Side-chain changes in a minibinder against a Rhodobacter 4a-hydroxytetrahydrobiopterin dehydratase

The surface covered by the binder comprised an exposed strand edge, the helix beside it and the adjoining loops of 4a-hydroxytetrahydrobiopterin dehydratase from an unclassified Rhodobacter. All structures and binding outcomes described here came from computation, not experiment.

Target sequence: MSDQSFSSTICEACTIGAPSATPDELERFLALHSDWKLQAADDYRFLTRAYRFKNYAQALVFTNQVSAIAEAENHHPEITLAYGKATVQWWSHKIKNIHLSDLVFAARTDDIYQTLTIPKV

Starting minibinder, 65 residues: SQRIKIEMGPAPPAELKAPLIKLVKANPHMKDNFQEEFKKLLKKADKDHAKAIREAGKEFGIPLN

A model of the two together, with the target as the first chain:
């Protein structure tokens, strides 16, 4: 775990009563994925990041790819699609908090963005 | 279930319709989500943006007023 990326980690789905991500896991994740922010609403905590694009069509391609990995694993973020921007929030509804799976999927969301914005050889 | 929120921002009407169609086409299980979001957008859209939104909804049989 300590020498592996979050995006490559295999973790179990969150269940009711599952423990939230530990402070050490959160600290390590935020250090590795520094564009993510930990925020709180009235009754839950979540990770959030905004991703920038040139236009609506590029933001949509990203949105659809994040939606595809979410549907494949039945673990879903909240996504806000806007002109030149997509904002993604990860949290686990069953615990109203951040579970290890949210860190894994936030890292996979970063991987999707890097794939779309880094030229391929 | 998944939640996708939609904002228009400064998008021109011509750049709105095709992306909205592609979003609905890629997520056919989320028609209720898109109906809710398109109704929200229509409340504040000018006539040109509203036309683009209604045409995208019509493509997939999403009922809008």
């Amino acid at each position: 775990m300590s020498d592996q990326s979050f995006s490559s980690t295999i973790c179990e789905a969150c269940t009711i009563g599952a423990p939230s991500a530990t402070p050490d896991e959160l600290e390590r994740f935020l250090a590795l994925h520094s564009d993510w922010k930990l925020q709180a609403a009235d009754d839950y905590r979540f990770l959030t990041r905004a991703y920038r694009f040139k236009n609506y069509a590029q933001a949509l391609v990203f949105t659809n790819q994040v939606s595809a990995i979410a549907e494949a694993e039945n673990h879903h973020p909240e996504i806000t699609l806007a002109y030149g921007k997509a904002t993604v929030q990860w949290w686990s509804h069953k615990i109203k908090n951040i579970h290890l799976s949210d860190l894994v999927f936030a890292a996979r969301t970063d991987d999707i963005y890097q794939t779309l914005t880094i030229p391929k050889v | 279930s998944q939640r996708i929120k939609i904002e228009m921002g400064p998008a021109p009407p011509a750049e709105l319709k095709a992306p909205l169609i592609k979003l609905v086409k890629a997520n056919p299980h989320m028609k209720d989500n898109f109906q809710e979001e398109f109704k929200k957008l229509l409340k504040k859209a000018d006539k040109d943006h509203a036309k683009a939104i209604r045409e995208a909804g019509k493509e997939f049989g999403i009922p809008l007023n």

In the starting model, binder Arg3, Lys5 and Glu7 paired with the target strand through backbone hydrogen bonds to Ile79 and Leu81. The following binder loop lay against target Tyr56 and Tyr83, and the binder's first helix covered target Tyr56 and Leu60. Each mutant was built from and compared with the template, meaning the best design up to that point.

With Ala11 to Ser and Glu15 to Leu, the modelled interface deteriorated. In the binder loop, Ser11 still rested on target Tyr56 and Tyr83, but Leu15, in the first helix, could not replace the glutamate's hydrogen bond to Tyr83. That loss, or a hydroxyl placed against aromatic rings, may have been responsible.

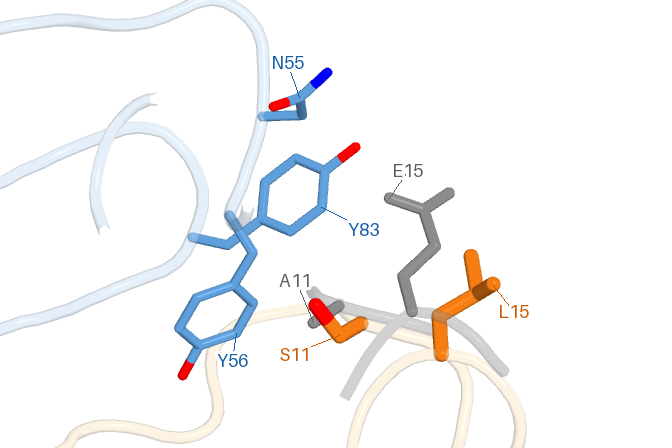
Ala11 to Ser and Glu15 to Leu near target Asn55, Tyr56 and Tyr83, with old side chains gray, new ones orange and target residues blue. Each close-up shows one of several predicted models, with close polar atoms joined by dashes; the text follows the consensus of the predictions, so the two can differ.

The mutant carrying Pro10 to Tyr and Leu16 to Thr was predicted to bind more weakly. Pro10 had lain against target Tyr83, which the tyrosine only grazed, and the shorter Thr16 lost the leucine's contact with target Tyr56. Reduced cover of these aromatic rings was a likely cause.

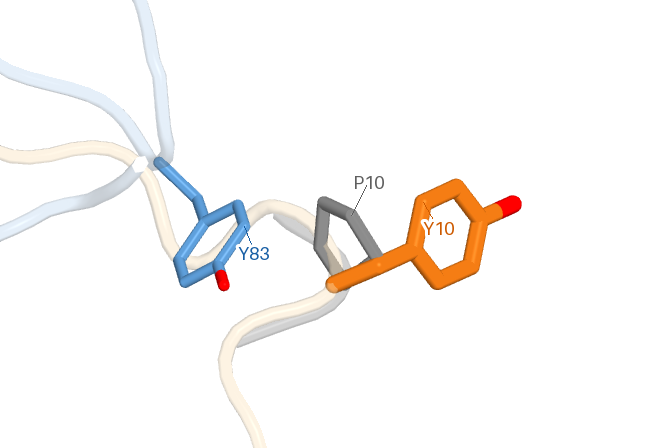
Pro10 to Tyr beside target Tyr83.

For Gln2 to Met with Met30 to Leu, the predicted effect was positive, and this mutant became the template. Near the binder's N terminus, a hydrogen bond to target Ser67 gave way to methionine packing against Ser67 and Glu71. Loop position 30 made no lasting target contact in either form, although neighbouring His29 gained a hydrogen bond to target Glu71. Binder Glu15 lost its bond to target Tyr83. The contributions of the two changes were not separated.

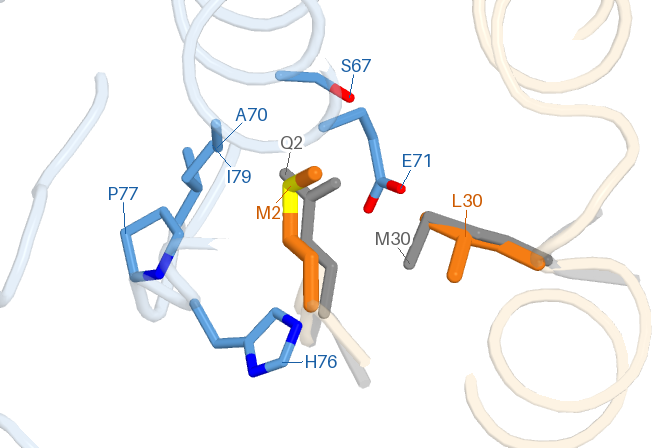
Gln2 to Met and Met30 to Leu, with target Ser67, Glu71, His76 and Pro77.

Glu7 to Val and Met8 to Pro made the modelled interaction much weaker. Val7, at the end of the binder strand, kept the backbone hydrogen bonds but lost contact with target Thr80. Position 8 was peripheral before and after, though proline may have constrained the turn into the loop.

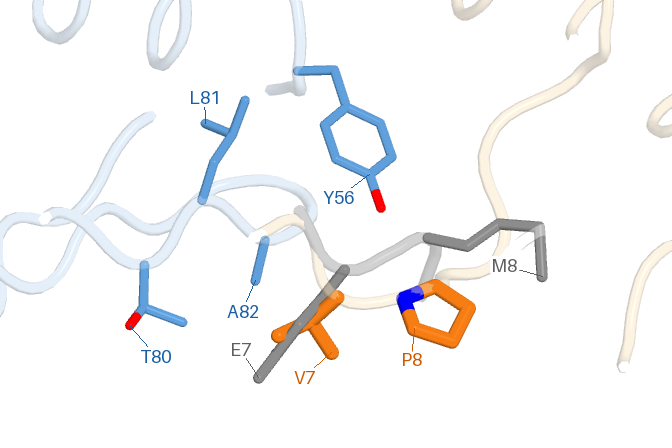
Glu7 to Val and Met8 to Pro near target Tyr56, Thr80, Leu81 and Ala82.

Combining Arg3 to Glu with Ile6 to Leu gave a design predicted to bind far worse. Both lay in the binder strand, where Leu6 gained packing against target Leu81. Glu3 retained its backbone pairing but put a negative charge beside target Glu78, where the arginine had rested, suggesting electrostatic repulsion.

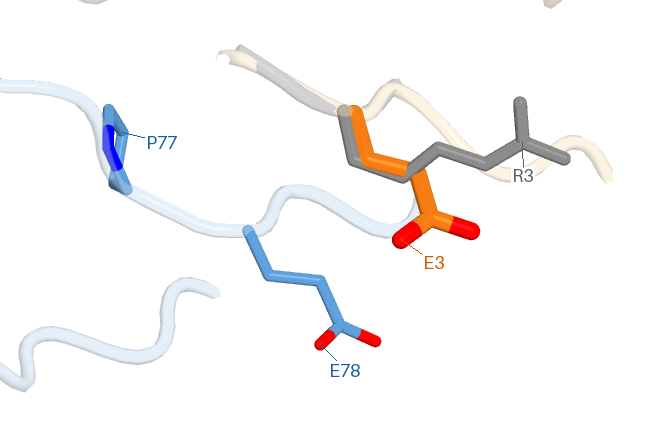
Arg3 to Glu beside target Pro77 and Glu78.

After Glu7 to Trp and His29 to Tyr, the modelled interface deteriorated sharply. Glu7 had lain across target Thr80 and Ala82, and His29 had hydrogen-bonded to target Glu71. The mutant could not be placed reliably on the target, so a poor fit of the larger rings remained conjecture.

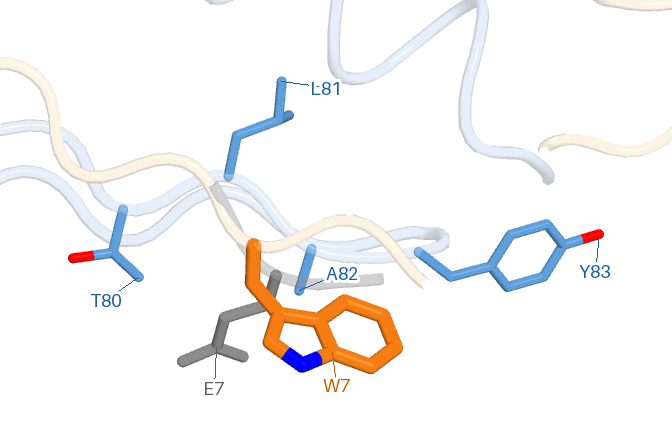
Glu7 to Trp with target Thr80, Leu81, Ala82 and Tyr83.

Arg3 to Gln together with Ile4 to Ala had a strongly negative predicted effect. These strand changes removed a positive charge near target Glu78 and most of the side chain that had met target Thr63. Either could have mattered, but the binding geometry was too uncertain to assign new contacts.

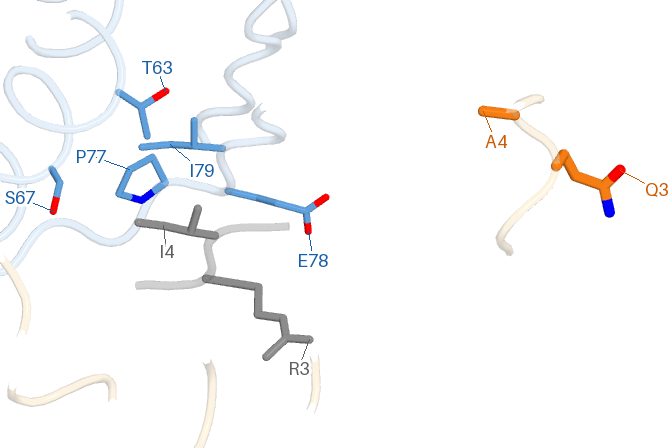
Arg3 to Gln and Ile4 to Ala, superimposed on the template's pose, near target Thr63, Glu78 and Ile79.

A mutant with Glu7 to Lys and Pro10 to Leu was predicted to bind much more weakly. Lys7 preserved the backbone bonds and the packing against target Thr80 and Ala82, whereas Leu10 only brushed target Tyr83. The cost may have come from losing the proline's fit and rigidity, or from a charge effect not evident in the contacts.

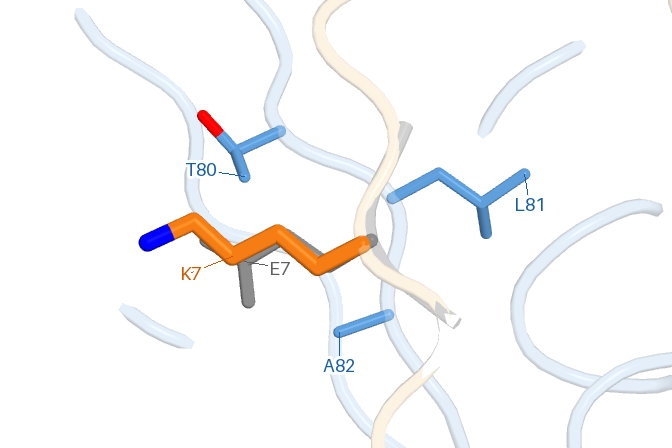
Glu7 to Lys over target Thr80, Leu81 and Ala82.

When Arg3 to Asp was paired with Glu7 to Leu, the modelled interaction became far weaker. Asp3 held the backbone bond to target Ile79 but no longer lay against Glu78, while Leu7 reproduced the glutamate's contacts. Charge reversal near the acidic target residue offered the readier explanation, without excluding a cost at position 7.

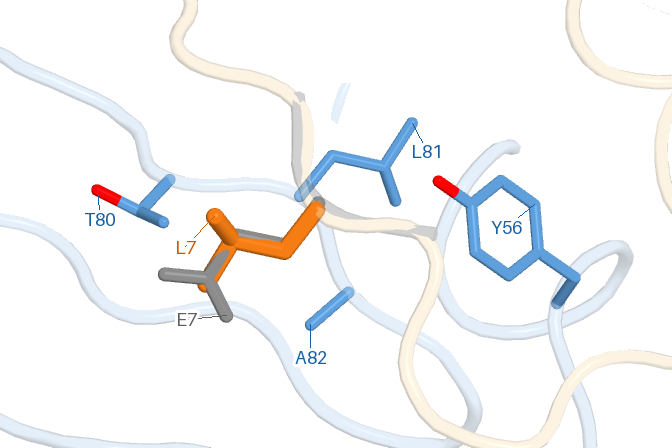
Glu7 to Leu near target Tyr56, Thr80, Leu81 and Ala82.

The predicted effect of Glu7 to Ile and Glu15 to Leu was strongly negative. Ile7 still covered target Thr80 and Ala82 but lost the backbone hydrogen bond to target Tyr56. Leu15 gave up contacts that were already marginal. Binder Met2 and Pro19 also parted from target Glu71 and Leu60, respectively, suggesting a wider shift.

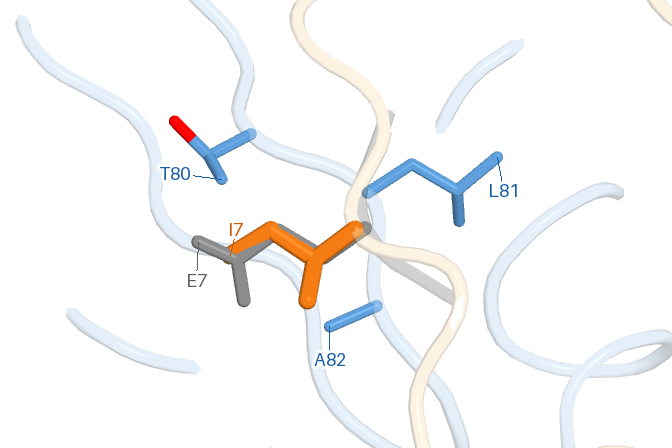
Glu7 to Ile over target Thr80, Leu81 and Ala82.

With Arg3 to Phe and Glu15 to Val, the design was predicted to bind much worse. Phe3 stayed paired with target Ile79 but did not take over the contact with Glu78, and Val15 scarcely reached target Tyr83. Aromatic bulk appeared to be a poor substitute for a flexible, basic side chain.

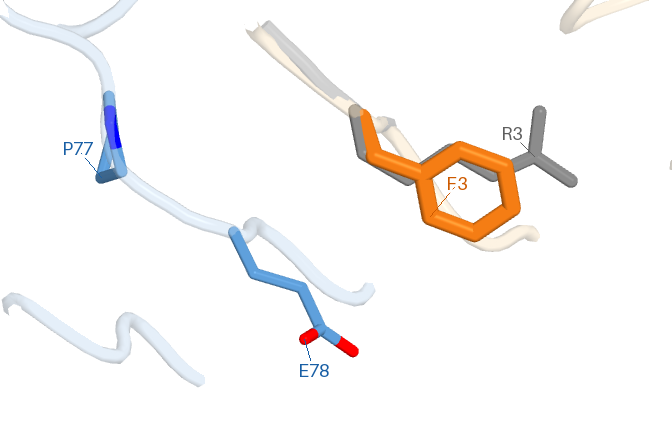
Arg3 to Phe beside target Pro77 and Glu78.

Following Pro19 to Thr and Asn27 to Arg, the modelled interface improved greatly, and both changes were carried into the template. In the loop after the first helix, Asn27 had hydrogen-bonded to target Asn64 and Ser67; Arg27 instead lay along Ser67 and formed a salt bridge with Glu71. Thr19 kept the proline's contact with target Tyr56 but not those with Ala57 and Leu60. Binder Glu15 and Leu23 gained packing against target Tyr56 and Leu81, respectively, perhaps because removing a proline let their helix settle differently.

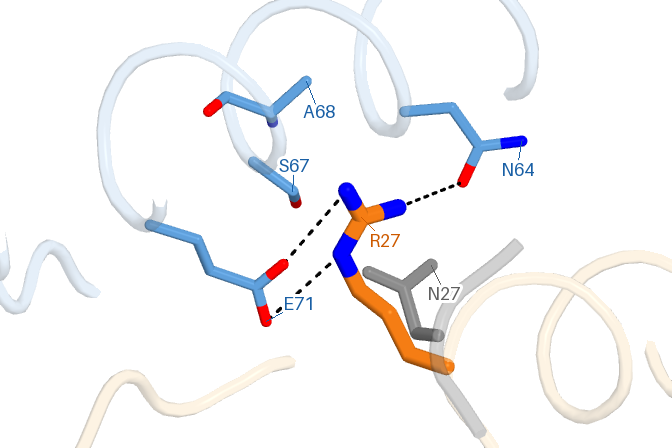
Asn27 to Arg near target Asn64, Ser67, Ala68 and Glu71.

Glu7 to Asp with Ala11 to Ile weakened the modelled interaction. The shorter Asp7 kept its charge and backbone bonds but no longer reached target Thr80. Ile11 lost the alanine's contact with target Tyr83, and binder Glu15 and Leu16 came away from target Tyr56, as if the branched side chain had displaced the start of the helix.

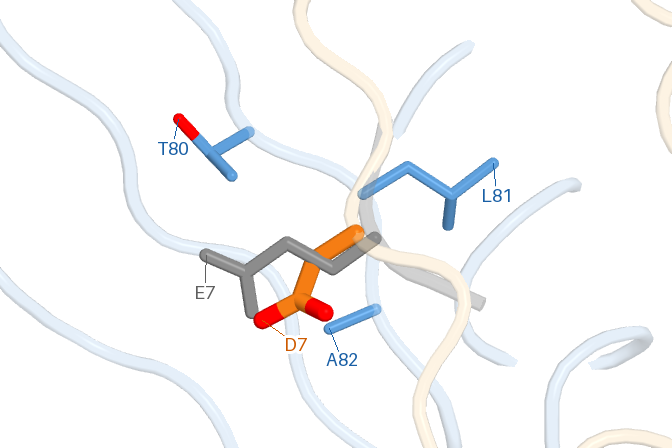
Glu7 to Asp over target Thr80, Leu81 and Ala82.

The mutant bearing Glu15 to Thr and Arg27 to Ala was predicted to bind worse. Thr15 maintained packing against target Tyr56, but Ala27 lost both the contact with target Ser67 and the salt bridge to Glu71. The lack of a side chain reaching the target helix from this position seemed the likelier cause.

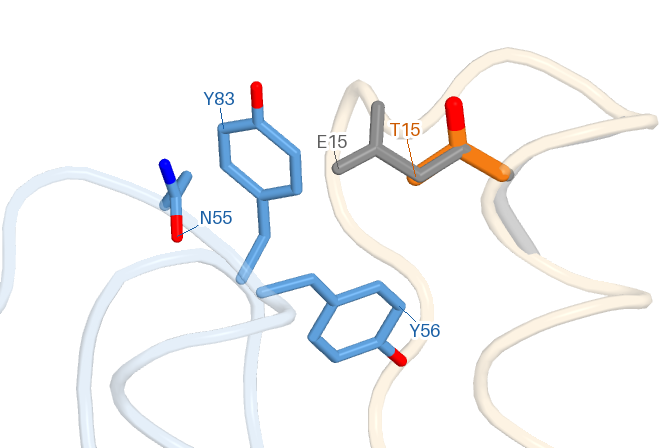
Glu15 to Thr near target Asn55, Tyr56 and Tyr83.

Arg27 to Asn and Glu59 to Lys left predicted binding about the same, and the template was retained. Asn27 traded the salt bridge for its earlier hydrogen bonds to target Asn64 and Ser67, while position 59, in the binder's third helix, stayed off the interface. Unless Lys59 compensated indirectly, asparagine served about as well as arginine, suggesting that Thr19 had supplied much of the earlier gain.

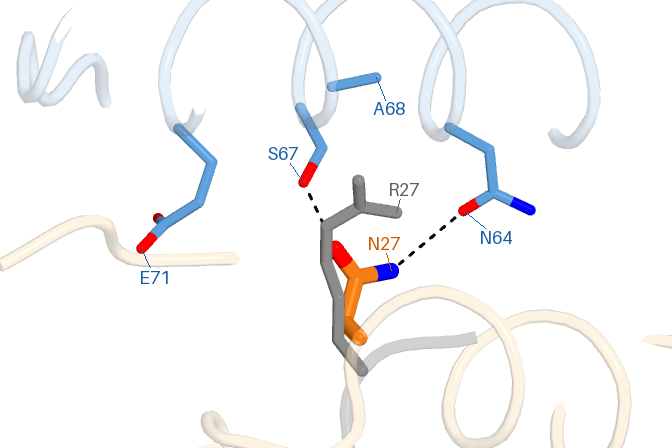
Arg27 to Asn near target Asn64, Ser67, Ala68 and Glu71.

For Arg3 to Lys with His29 to Lys, the predicted effect was roughly neutral, and neither change was kept. Lys3 preserved the backbone bonds to target Pro77 and Ile79 without packing against Glu78, which suggested that charge mattered more there than packing. Lys29 replaced a hydrogen bond to target Glu71 with a salt bridge, while binder Arg27 lost its packing against that residue.

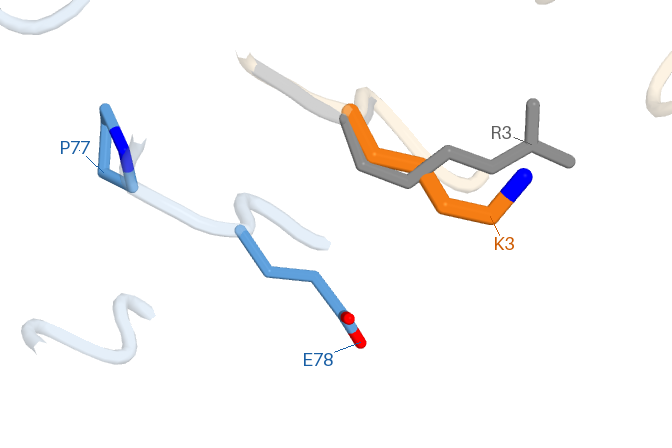
Arg3 to Lys beside target Pro77 and Glu78.

With Ser1 to Asp and Glu15 to Phe, the modelled interaction grew weaker. The terminal residue only skimmed target His76 in either form, and Phe15, despite its size, made less contact with target Tyr56 than the glutamate had. That loss, or an added acid near an acidic part of the target, may have contributed.

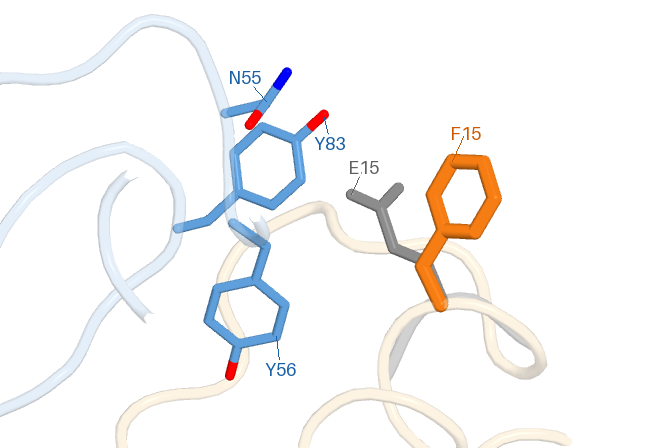
Glu15 to Phe near target Asn55, Tyr56 and Tyr83.

Arg3 to Met and Leu23 to Phe caused the modelled interface to deteriorate severely. Met3 lost the contact with target Glu78 and the backbone bond to Pro77, and adjacent Met2 came away from target Ser67, Glu71 and His76. In the binder helix, Phe23 still met target Leu60 but no longer Leu81. Both the missing charge and the larger ring could have disturbed the fit.

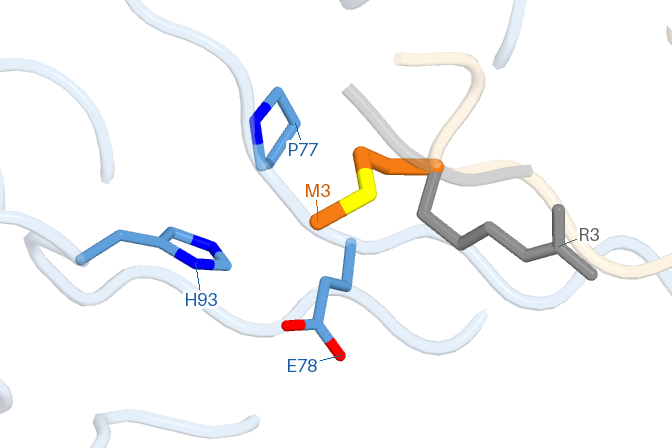
Arg3 to Met with target Pro77, Glu78 and His93.

The best design overall carried Gln2 to Met, Pro19 to Thr, Asn27 to Arg and Met30 to Leu. Its interface was modelled with confidence, and it was predicted to bind far more tightly than the starting design.

Final sequence: SMRIKIEMGPAPPAELKATLIKLVKARPHLKDNFQEEFKKLLKKADKDHAKAIREAGKEFGIPLN

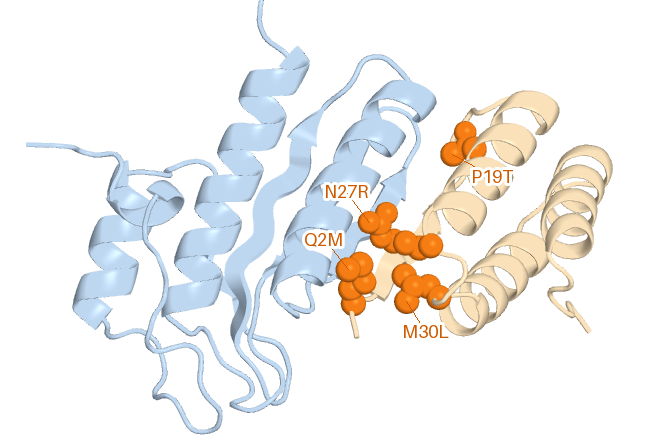
The final complex, with the target pale blue, the binder pale orange and side chains that differ from the start as orange spheres.

Taken together, the predictions favored a binder strand paired with target Pro77, Ile79 and Leu81, although side-chain preferences were inferred from paired changes. Near target Glu78, they favored Arg or Lys at binder position 3, alongside the unvaried, salt-bridging Lys5. Glutamate was preferred at position 7, over target Thr80 and Ala82, for reasons the contacts only partly explained. Compact Pro10 and Ala11, followed by Glu15, Leu16 and threonine rather than proline at 19, suited the patch formed by target Tyr56 and Tyr83, while binder Lys22 and Leu23 covered target Leu60.

Around target Ser67 and Glu71, the favored designs had Met2, introduced with Leu30, and polar side chains able to reach the helix: Arg or Asn at 27 and His or Lys at 29. The predictions argued against acidic or neutral residues at binder position 3, replacement of Glu7 or Glu15, added bulk at 10, 11 or 23, and side chains too short to reach the target at 16 or 27.